The target is the branched-chain amino acid ABC transporter substrate-binding protein from Clostridium.

Target sequence: MAVSDKDKIDSIGTDSGFGNIILTIDDDLSWRNEYDHLNILQDKINSYLEFIDNGELYKNYPDAEGKRIEILINFKNGITPKCQAYLNRVRNKLIILGINVVYNIED

Starting nanobody, numbered sequentially along the chain: QLQLVESGGGLVQPGGSLRLSCEASGFTSGIQVMGWYRQAPGKQRELVAFILGSGGAGYADSVKGRFTISRDNAKNTVYLQMNSLRPEDTAIYYCAKLVLLGGGRFISLTMYWGKGTPVTVSS

Backbone model:
Amino acid sequence: MAVSDKDKIDSIGTDSGFGNIILTIDDDLSWRNEYDHLNILQDKINSYLEFIDNGELYKNYPDAEGKRIEILINFKNGITPKCQAYLNRVRNKLIILGINVVYNIED
Amino acid sequence: QLQLVESGGGLVQPGGSLRLSCEASGFTSGIQVMGWYRQAPGKQRELVAFILGSGGAGYADSVKGRFTISRDNAKNTVYLQMNSLRPEDTAIYYCAKLVLLGGGRFISLTMYWGKGTPVTVSS
């Protein structure tokens, strides 16, 4: 339900050090259908961007004002080269707005 | 049809002020994020400030307290008020807009750039 639920922010927090706002996507999908997986992930990222752009982040987290934002994707089933390339392109476009995109791979 | 047009640059003494404007036209995306970047000769282009559709703003550390970004949605225009200018603020200032383009297999994010407006801070 996590990454597939485009209407949900899976979790919001701060990093422990300097107060970056972390918006986490839980990606529990397999890579058996890479095309569908990438489209689902893209829709989820776009919903997160709308959450930031329309001000809902700041309504829920007033302390986020003025802080850098990080979108973190936690992949349960690894990552493919196409997904890595996609996320690199997204990160390059968003970092210039103070929004970073990173991922972890769960064991 | 997509255009970002910057204006308001010029020559100013240290401690002075300038107000930059960026008028956007032809954009139909729901995402309204815009920003100002600058590039000094021989340096990489860097973020100065960004503004969300909601009006929320962020700033580079080097300009906090001196620069203010704002928007007028009725005019599709974003402003950068630059106060207490220093020689190190000398650069070409670029407006940028994040656009969500649909089509094909992926919705593509892209950044559209203006032509830039030069700012020189010199005694």

Nothing here was measured: all structures and outcomes are computed predictions.

## Candidate 1

The binder with aspartate in place of Val33, histidine in place of Ile107 and tyrosine in place of Met111 is predicted to bind less avidly than the starting design, which remains the template for further edits. Val33 rests against target Asp53 and Leu97, Ile107 against target Gln42, and Met111 against target Ile96. The variant cannot be placed reliably. A carboxylate near Asp53 may be repelled, but the three effects are inseparable.

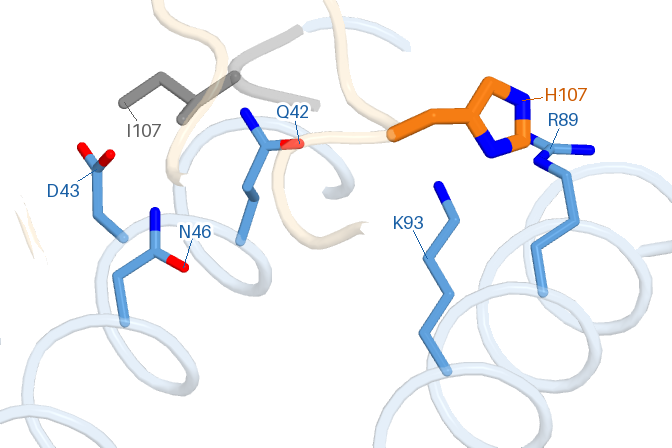
Histidine (orange) in place of Ile107 (gray), overlaid on the template's pose near target Gln42, Asn46 and Lys93 (blue). These views use one predicted model apiece and draw its polar contacts as dashes; a bond that most other predictions lack is treated as absent in the text.

## Candidate 2

Glycine in place of Ser108, in CDR3, gives a better predicted binder. The serine only grazes target Gln42 and Lys93, whereas glycine makes a backbone hydrogen bond to Gln42, perhaps because it lets the loop approach closely. Binder Leu100 and Phe106 gain contacts with target Glu50 and Tyr86, respectively, although binder Leu52 loses its packing. This becomes the template.

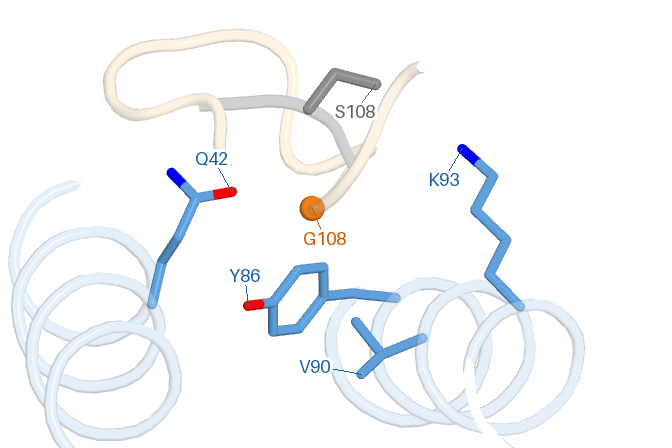
Glycine in place of Ser108, with target Gln42 and Lys93.

## Candidate 3

With tyrosine in place of Phe50, the modelled complex is about as tight as the template's. Both rings lie against target Leu97. The added hydroxyl bonds to that residue's backbone, possibly just repaying the cost of leaving water. Phenylalanine stays.

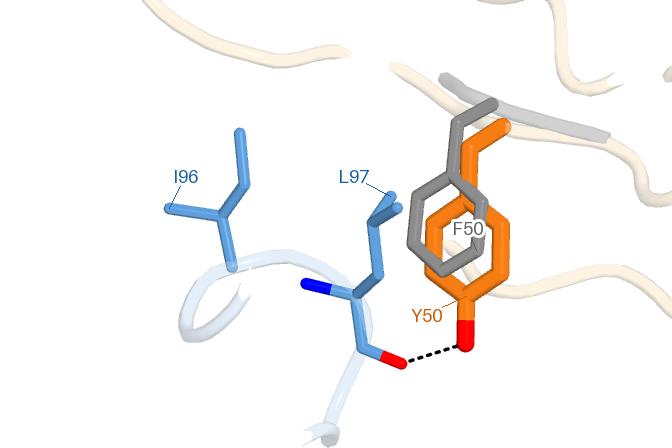
Tyrosine in place of Phe50, with target Ile96 and Leu97.

## Candidate 4

The binder receives histidine in place of Val33 and tryptophan in place of Phe106. Its predicted grip loosens greatly. In the template, Val33 meets target Asp53 and Leu97, while Phe106 nestles among target Tyr35, Leu38, Asn39 and Tyr86. Either larger side chain might crowd its site, but no dependable structure shows which, and neither is kept.

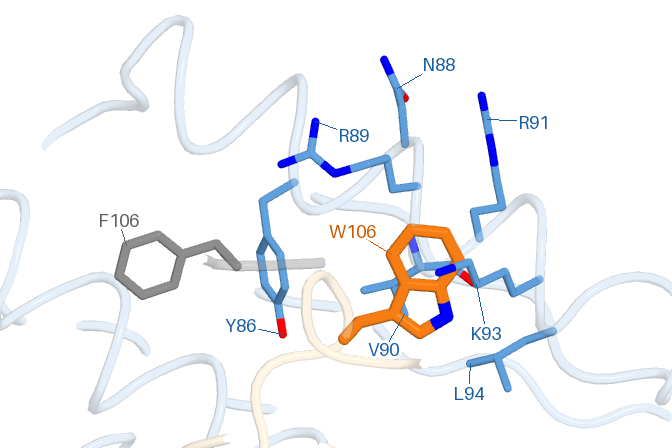
Tryptophan in place of Phe106, overlaid on the template's pose, with target Tyr86, Val90 and Lys93.

## Candidate 5

Arginine in place of Ser54, alanine in place of Leu98 and arginine in place of Gly108 are together computed to be highly unfavorable. Binder Ser54 and Gly108 make backbone hydrogen bonds to target Asp53 and Gln42, respectively, and Leu98 brushes target Leu97. The variant's placement is uncertain. Arginine might obstruct the approach that glycine allows, though any of the edits could be responsible. All are dropped.

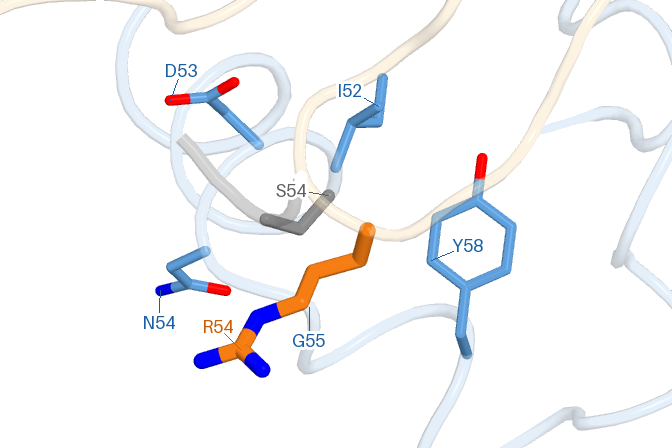
Arginine in place of Ser54, with target Asp53, Asn54 and Tyr58.

## Candidate 6

The edit here is isoleucine in place of Leu52, in CDR2, and predicted binding worsens sharply. The leucine only skims target Asp53, and the variant has no reliable bound arrangement, so contacts do not explain the loss. Branching nearer the backbone may disturb the loop. Leucine stays.

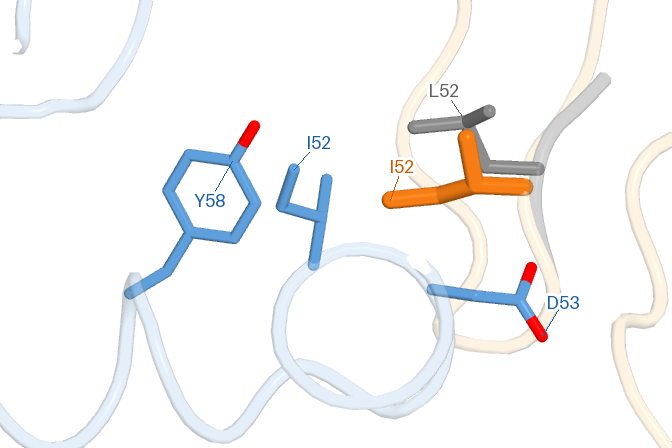
Isoleucine in place of binder Leu52, with target Ile52, Asp53 and Tyr58.

## Candidate 7

The binder with isoleucine in place of Phe50 is expected to bind about as avidly as the template. Contact with target Leu97 survives, suggesting that a ring is dispensable. Elsewhere, binder Leu52 reaches Leu97 and binder Phe106 gains a backbone hydrogen bond to target Tyr35, while backbone bonds from Gly53 to target Asp53 and Leu109 to target Lys93 lapse. The template is unchanged.

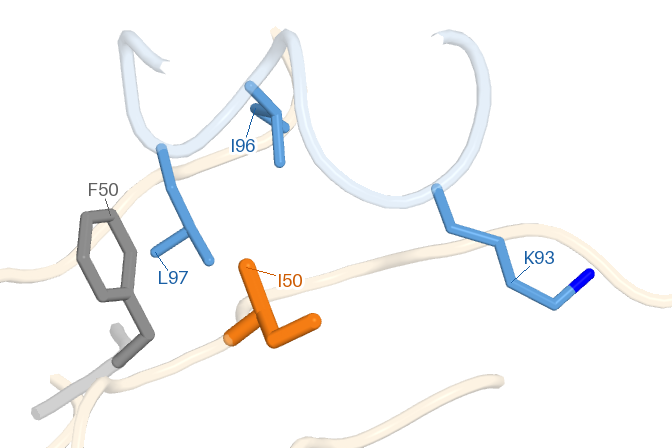
Isoleucine in place of Phe50, with target Lys93, Ile96 and Leu97.

## Candidate 8

Alanine in place of Leu52 gives a much worse predicted binder and is discarded. No trustworthy complex emerges, and leucine's faint contact with target Asp53 again explains little. Since both alanine and isoleucine fare badly, the loop may need bulk that branches farther from the backbone.

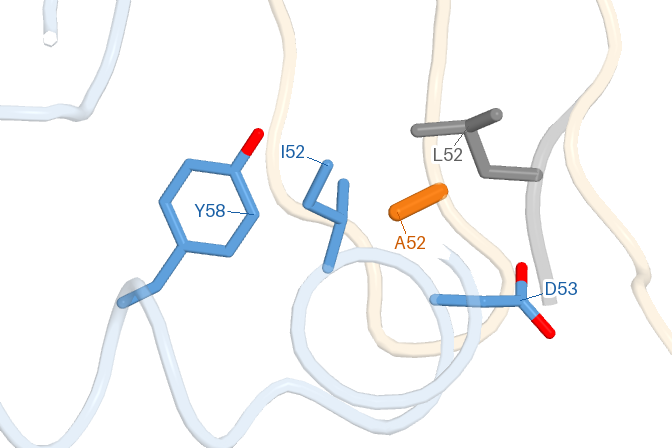
Alanine in place of binder Leu52, with target Ile52, Asp53 and Tyr58.

## Candidate 9

With valine in place of both Phe106 and Gly108, and lysine in place of Leu109, the complex is predicted to be far weaker than the template's. Its geometry is unresolved. The edits could shrink the contact around target Tyr35 and Tyr86, hinder the backbone bond to target Gln42, and bring charge against nonpolar target Leu94. Their shares are unknown, and none is retained.

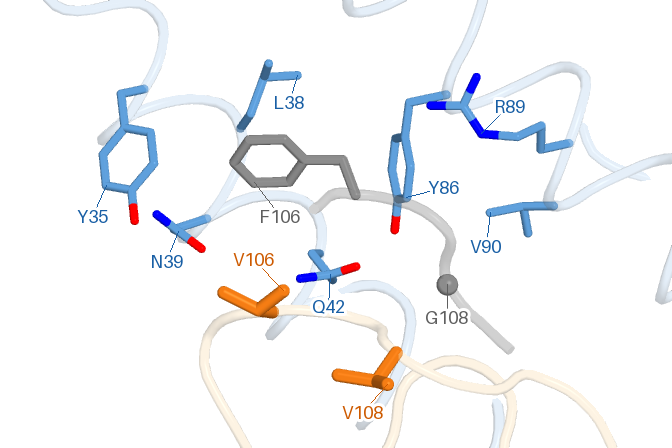
Valine in place of Phe106 and Gly108, overlaid on the template's pose, with target Tyr35, Gln42 and Tyr86.

## Candidate 10

The binder takes arginine in place of Gly56, and its modelled grip tightens. Glycine has no lasting contact, whereas arginine reaches from CDR2 to lie against target Tyr58 and form a salt bridge with target Glu65. Its long chain and flat, positive tip suit an aromatic ring beside an acid. This becomes the template.

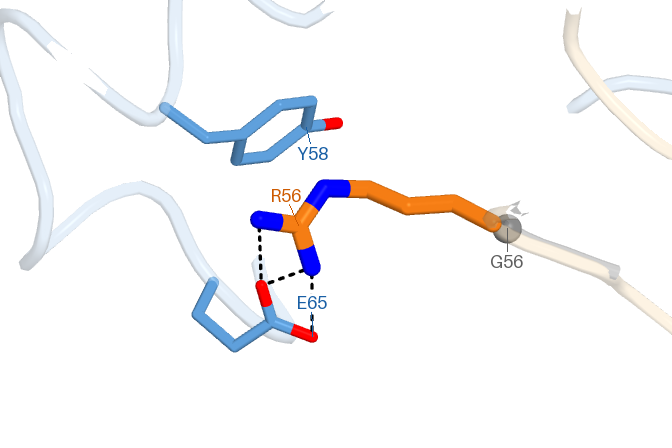
Arginine in place of Gly56, with target Tyr58 and Glu65.

## Candidate 11

Phenylalanine in place of Leu109 is predicted to be unfavorable. The ring keeps leucine's contacts with target Leu49 and Leu94 and adds packing against Val90 and Lys93, but the backbone bond to Lys93 disappears. Binder Phe106 also leaves target Tyr35, Leu38 and Asn39, while binder Gly104 and Ile107 gain contacts nearby. The extra bulk seems to rearrange CDR3 at a net cost, and leucine stays.

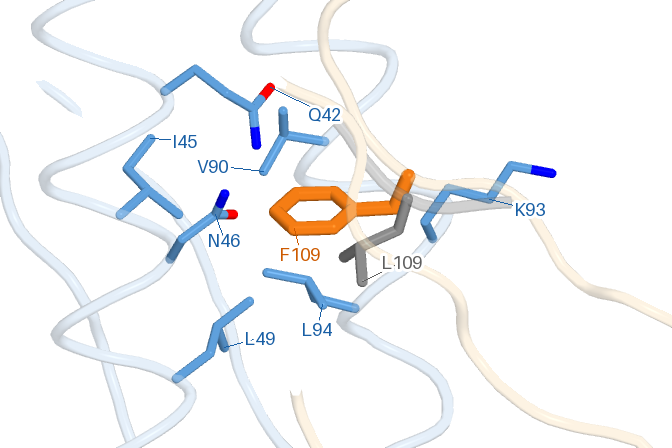
Phenylalanine in place of Leu109, with target Leu49, Val90, Lys93 and Leu94.

## Candidate 12

Here the edits are phenylalanine in place of Leu52 and isoleucine in place of Leu109, and computed binding improves. Where Leu52 hardly reaches target Ile52 and Asp53, the ring settles against Asp53 and Ile99, plausibly filling spare room. Binder Ile109 lies against target Lys93 and Leu94, giving up the Leu49 contact and the backbone bond to Lys93. Neither edit is tested alone, and both enter the template.

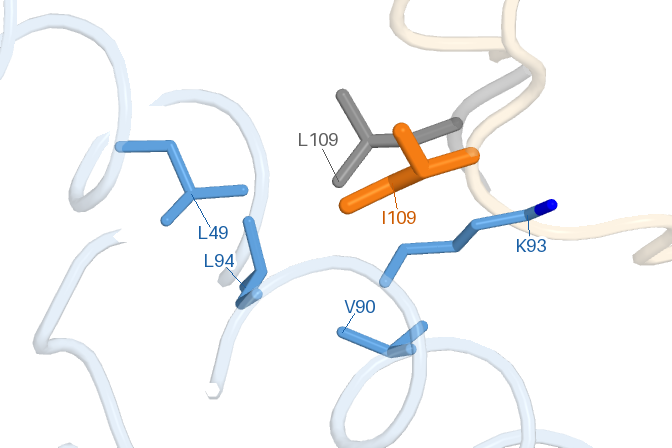
Isoleucine in place of Leu109, with target Leu49, Val90, Lys93 and Leu94.

## Candidate 13

The binder with valine in place of Ile31, in CDR1, is expected to bind about as avidly as the template. Isoleucine touches target Asp53, and the smaller valine also meets target Leu49 and Glu50. These extra contacts bring no evident benefit, and the template stands.

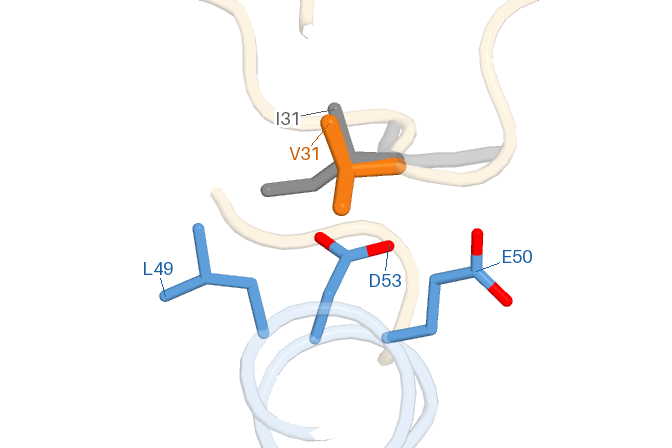
Valine in place of Ile31, with target Leu49, Glu50 and Asp53.

## Candidate 14

Tyrosine in place of Gln32 is a roughly neutral change in the prediction. Both residues bond to target Asp53 through the backbone, which may explain why the side chain matters little. Binder Leu101 loses a backbone bond to target Gln42 without apparent cost. Glutamine stays.

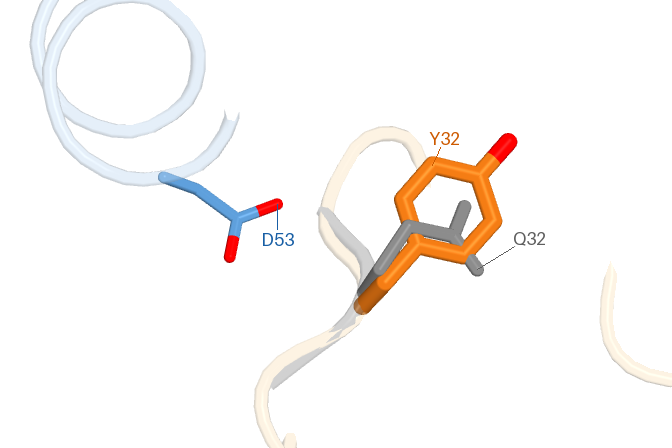
Tyrosine in place of Gln32, with target Asp53.

## Candidate 15

With arginine in place of Leu100, the modelled complex is less tight than the template's. Arginine preserves contact with target Asn46 and adds a salt bridge to target Asp43, but binder Ile31 and Ile109 lose their packing against target Asp53 and Lys93, respectively. The ion pair may not offset these losses and the cost of shedding water. The edit is dropped.

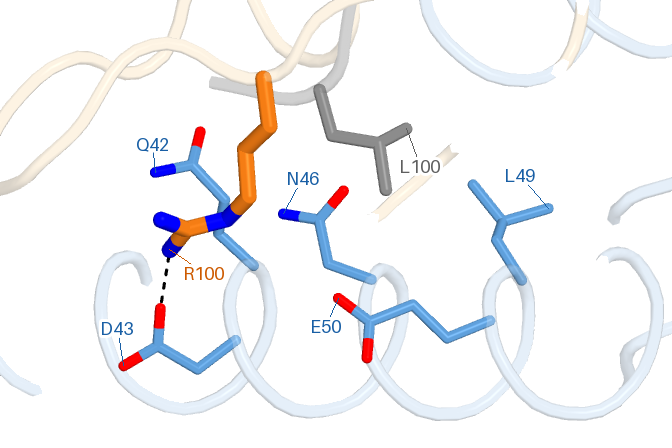
Arginine in place of Leu100, with target Asp43 and Asn46.

## Candidate 16

The binder receives valine in place of Ile31, alanine in place of Leu100 and tryptophan in place of Met111. Its predicted grip tightens, and all three are kept. Val31 adds target Leu49 to its Asp53 contact, Ala100 trades packing against target Asn46 for a backbone hydrogen bond, and Trp111 reaches target Leu97 where methionine has no stable partner.

Binder Ser54 also gains contact with target Asn54, and Gly103 a backbone bond to target Asp43, while binder Leu101 loses its bond to target Gln42 and Ile109 its packing against target Lys93. Valine alone is neutral, so the gain probably involves one or both of the other edits.

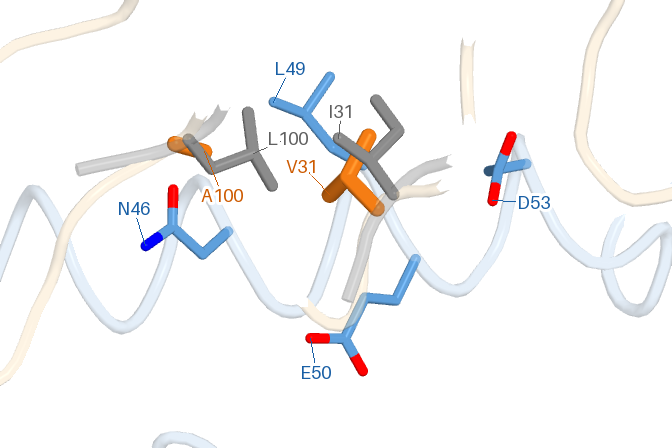
Valine in place of Ile31 and alanine in place of Leu100, with target Asn46, Leu49 and Asp53.

## What the target asks of a binder

Candidate 16 is the best design overall, with a confidently modelled interface and far better predicted binding than the start. It carries Val31, Phe52, Arg56, Ala100, Gly108, Ile109 and Trp111.

Final sequence: QLQLVESGGGLVQPGGSLRLSCEASGFTSGVQVMGWYRQAPGKQRELVAFIFGSGRAGYADSVKGRFTISRDNAKNTVYLQMNSLRPEDTAIYYCAKLVALGGGRFIGITWYWGKGTPVTVSS

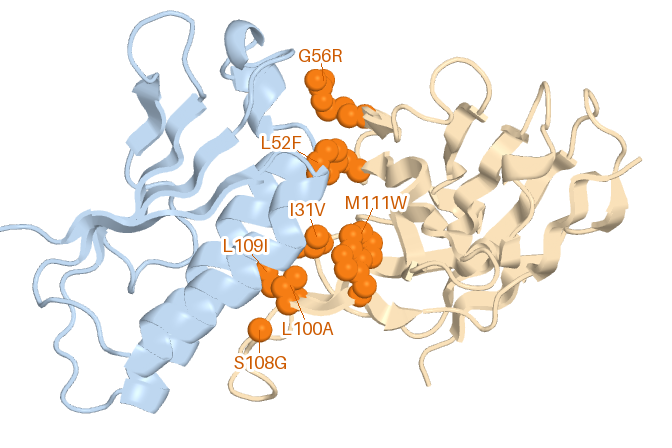
The final complex, with the target pale blue, the binder pale orange and side chains that differ from the start as orange spheres.

The predictions favor a binder that meets the target's polar helix residues with its backbone. Binder Gln32, Gly53 and Ser54 bond to target Asp53, while CDR3 bonds to target Gln42, Asp43 and Asn46, with glycine preferred at binder position 108 and alanine accommodated at 100.

They also favor nonpolar cover for target Leu94, Ile96 and Leu97, supplied by binder Val33, Leu47, Trp111, an aliphatic residue at 109 and an aromatic residue or isoleucine at 50. Binder Ile107 occupies the patch around target Tyr35 and Tyr86 that Phe106 covers in earlier templates. In CDR2, position 52 suits phenylalanine or leucine, and position 56 suits arginine facing target Tyr58 and Glu65.

The predictions disfavor alanine or isoleucine at binder position 52, arginine at 100 and phenylalanine at 109. Polar or charged replacements at 33 and 109, and larger residues at 108, are suspect too, though they appear only in combinations. An added contact is worth having only if it outweighs what it disturbs elsewhere.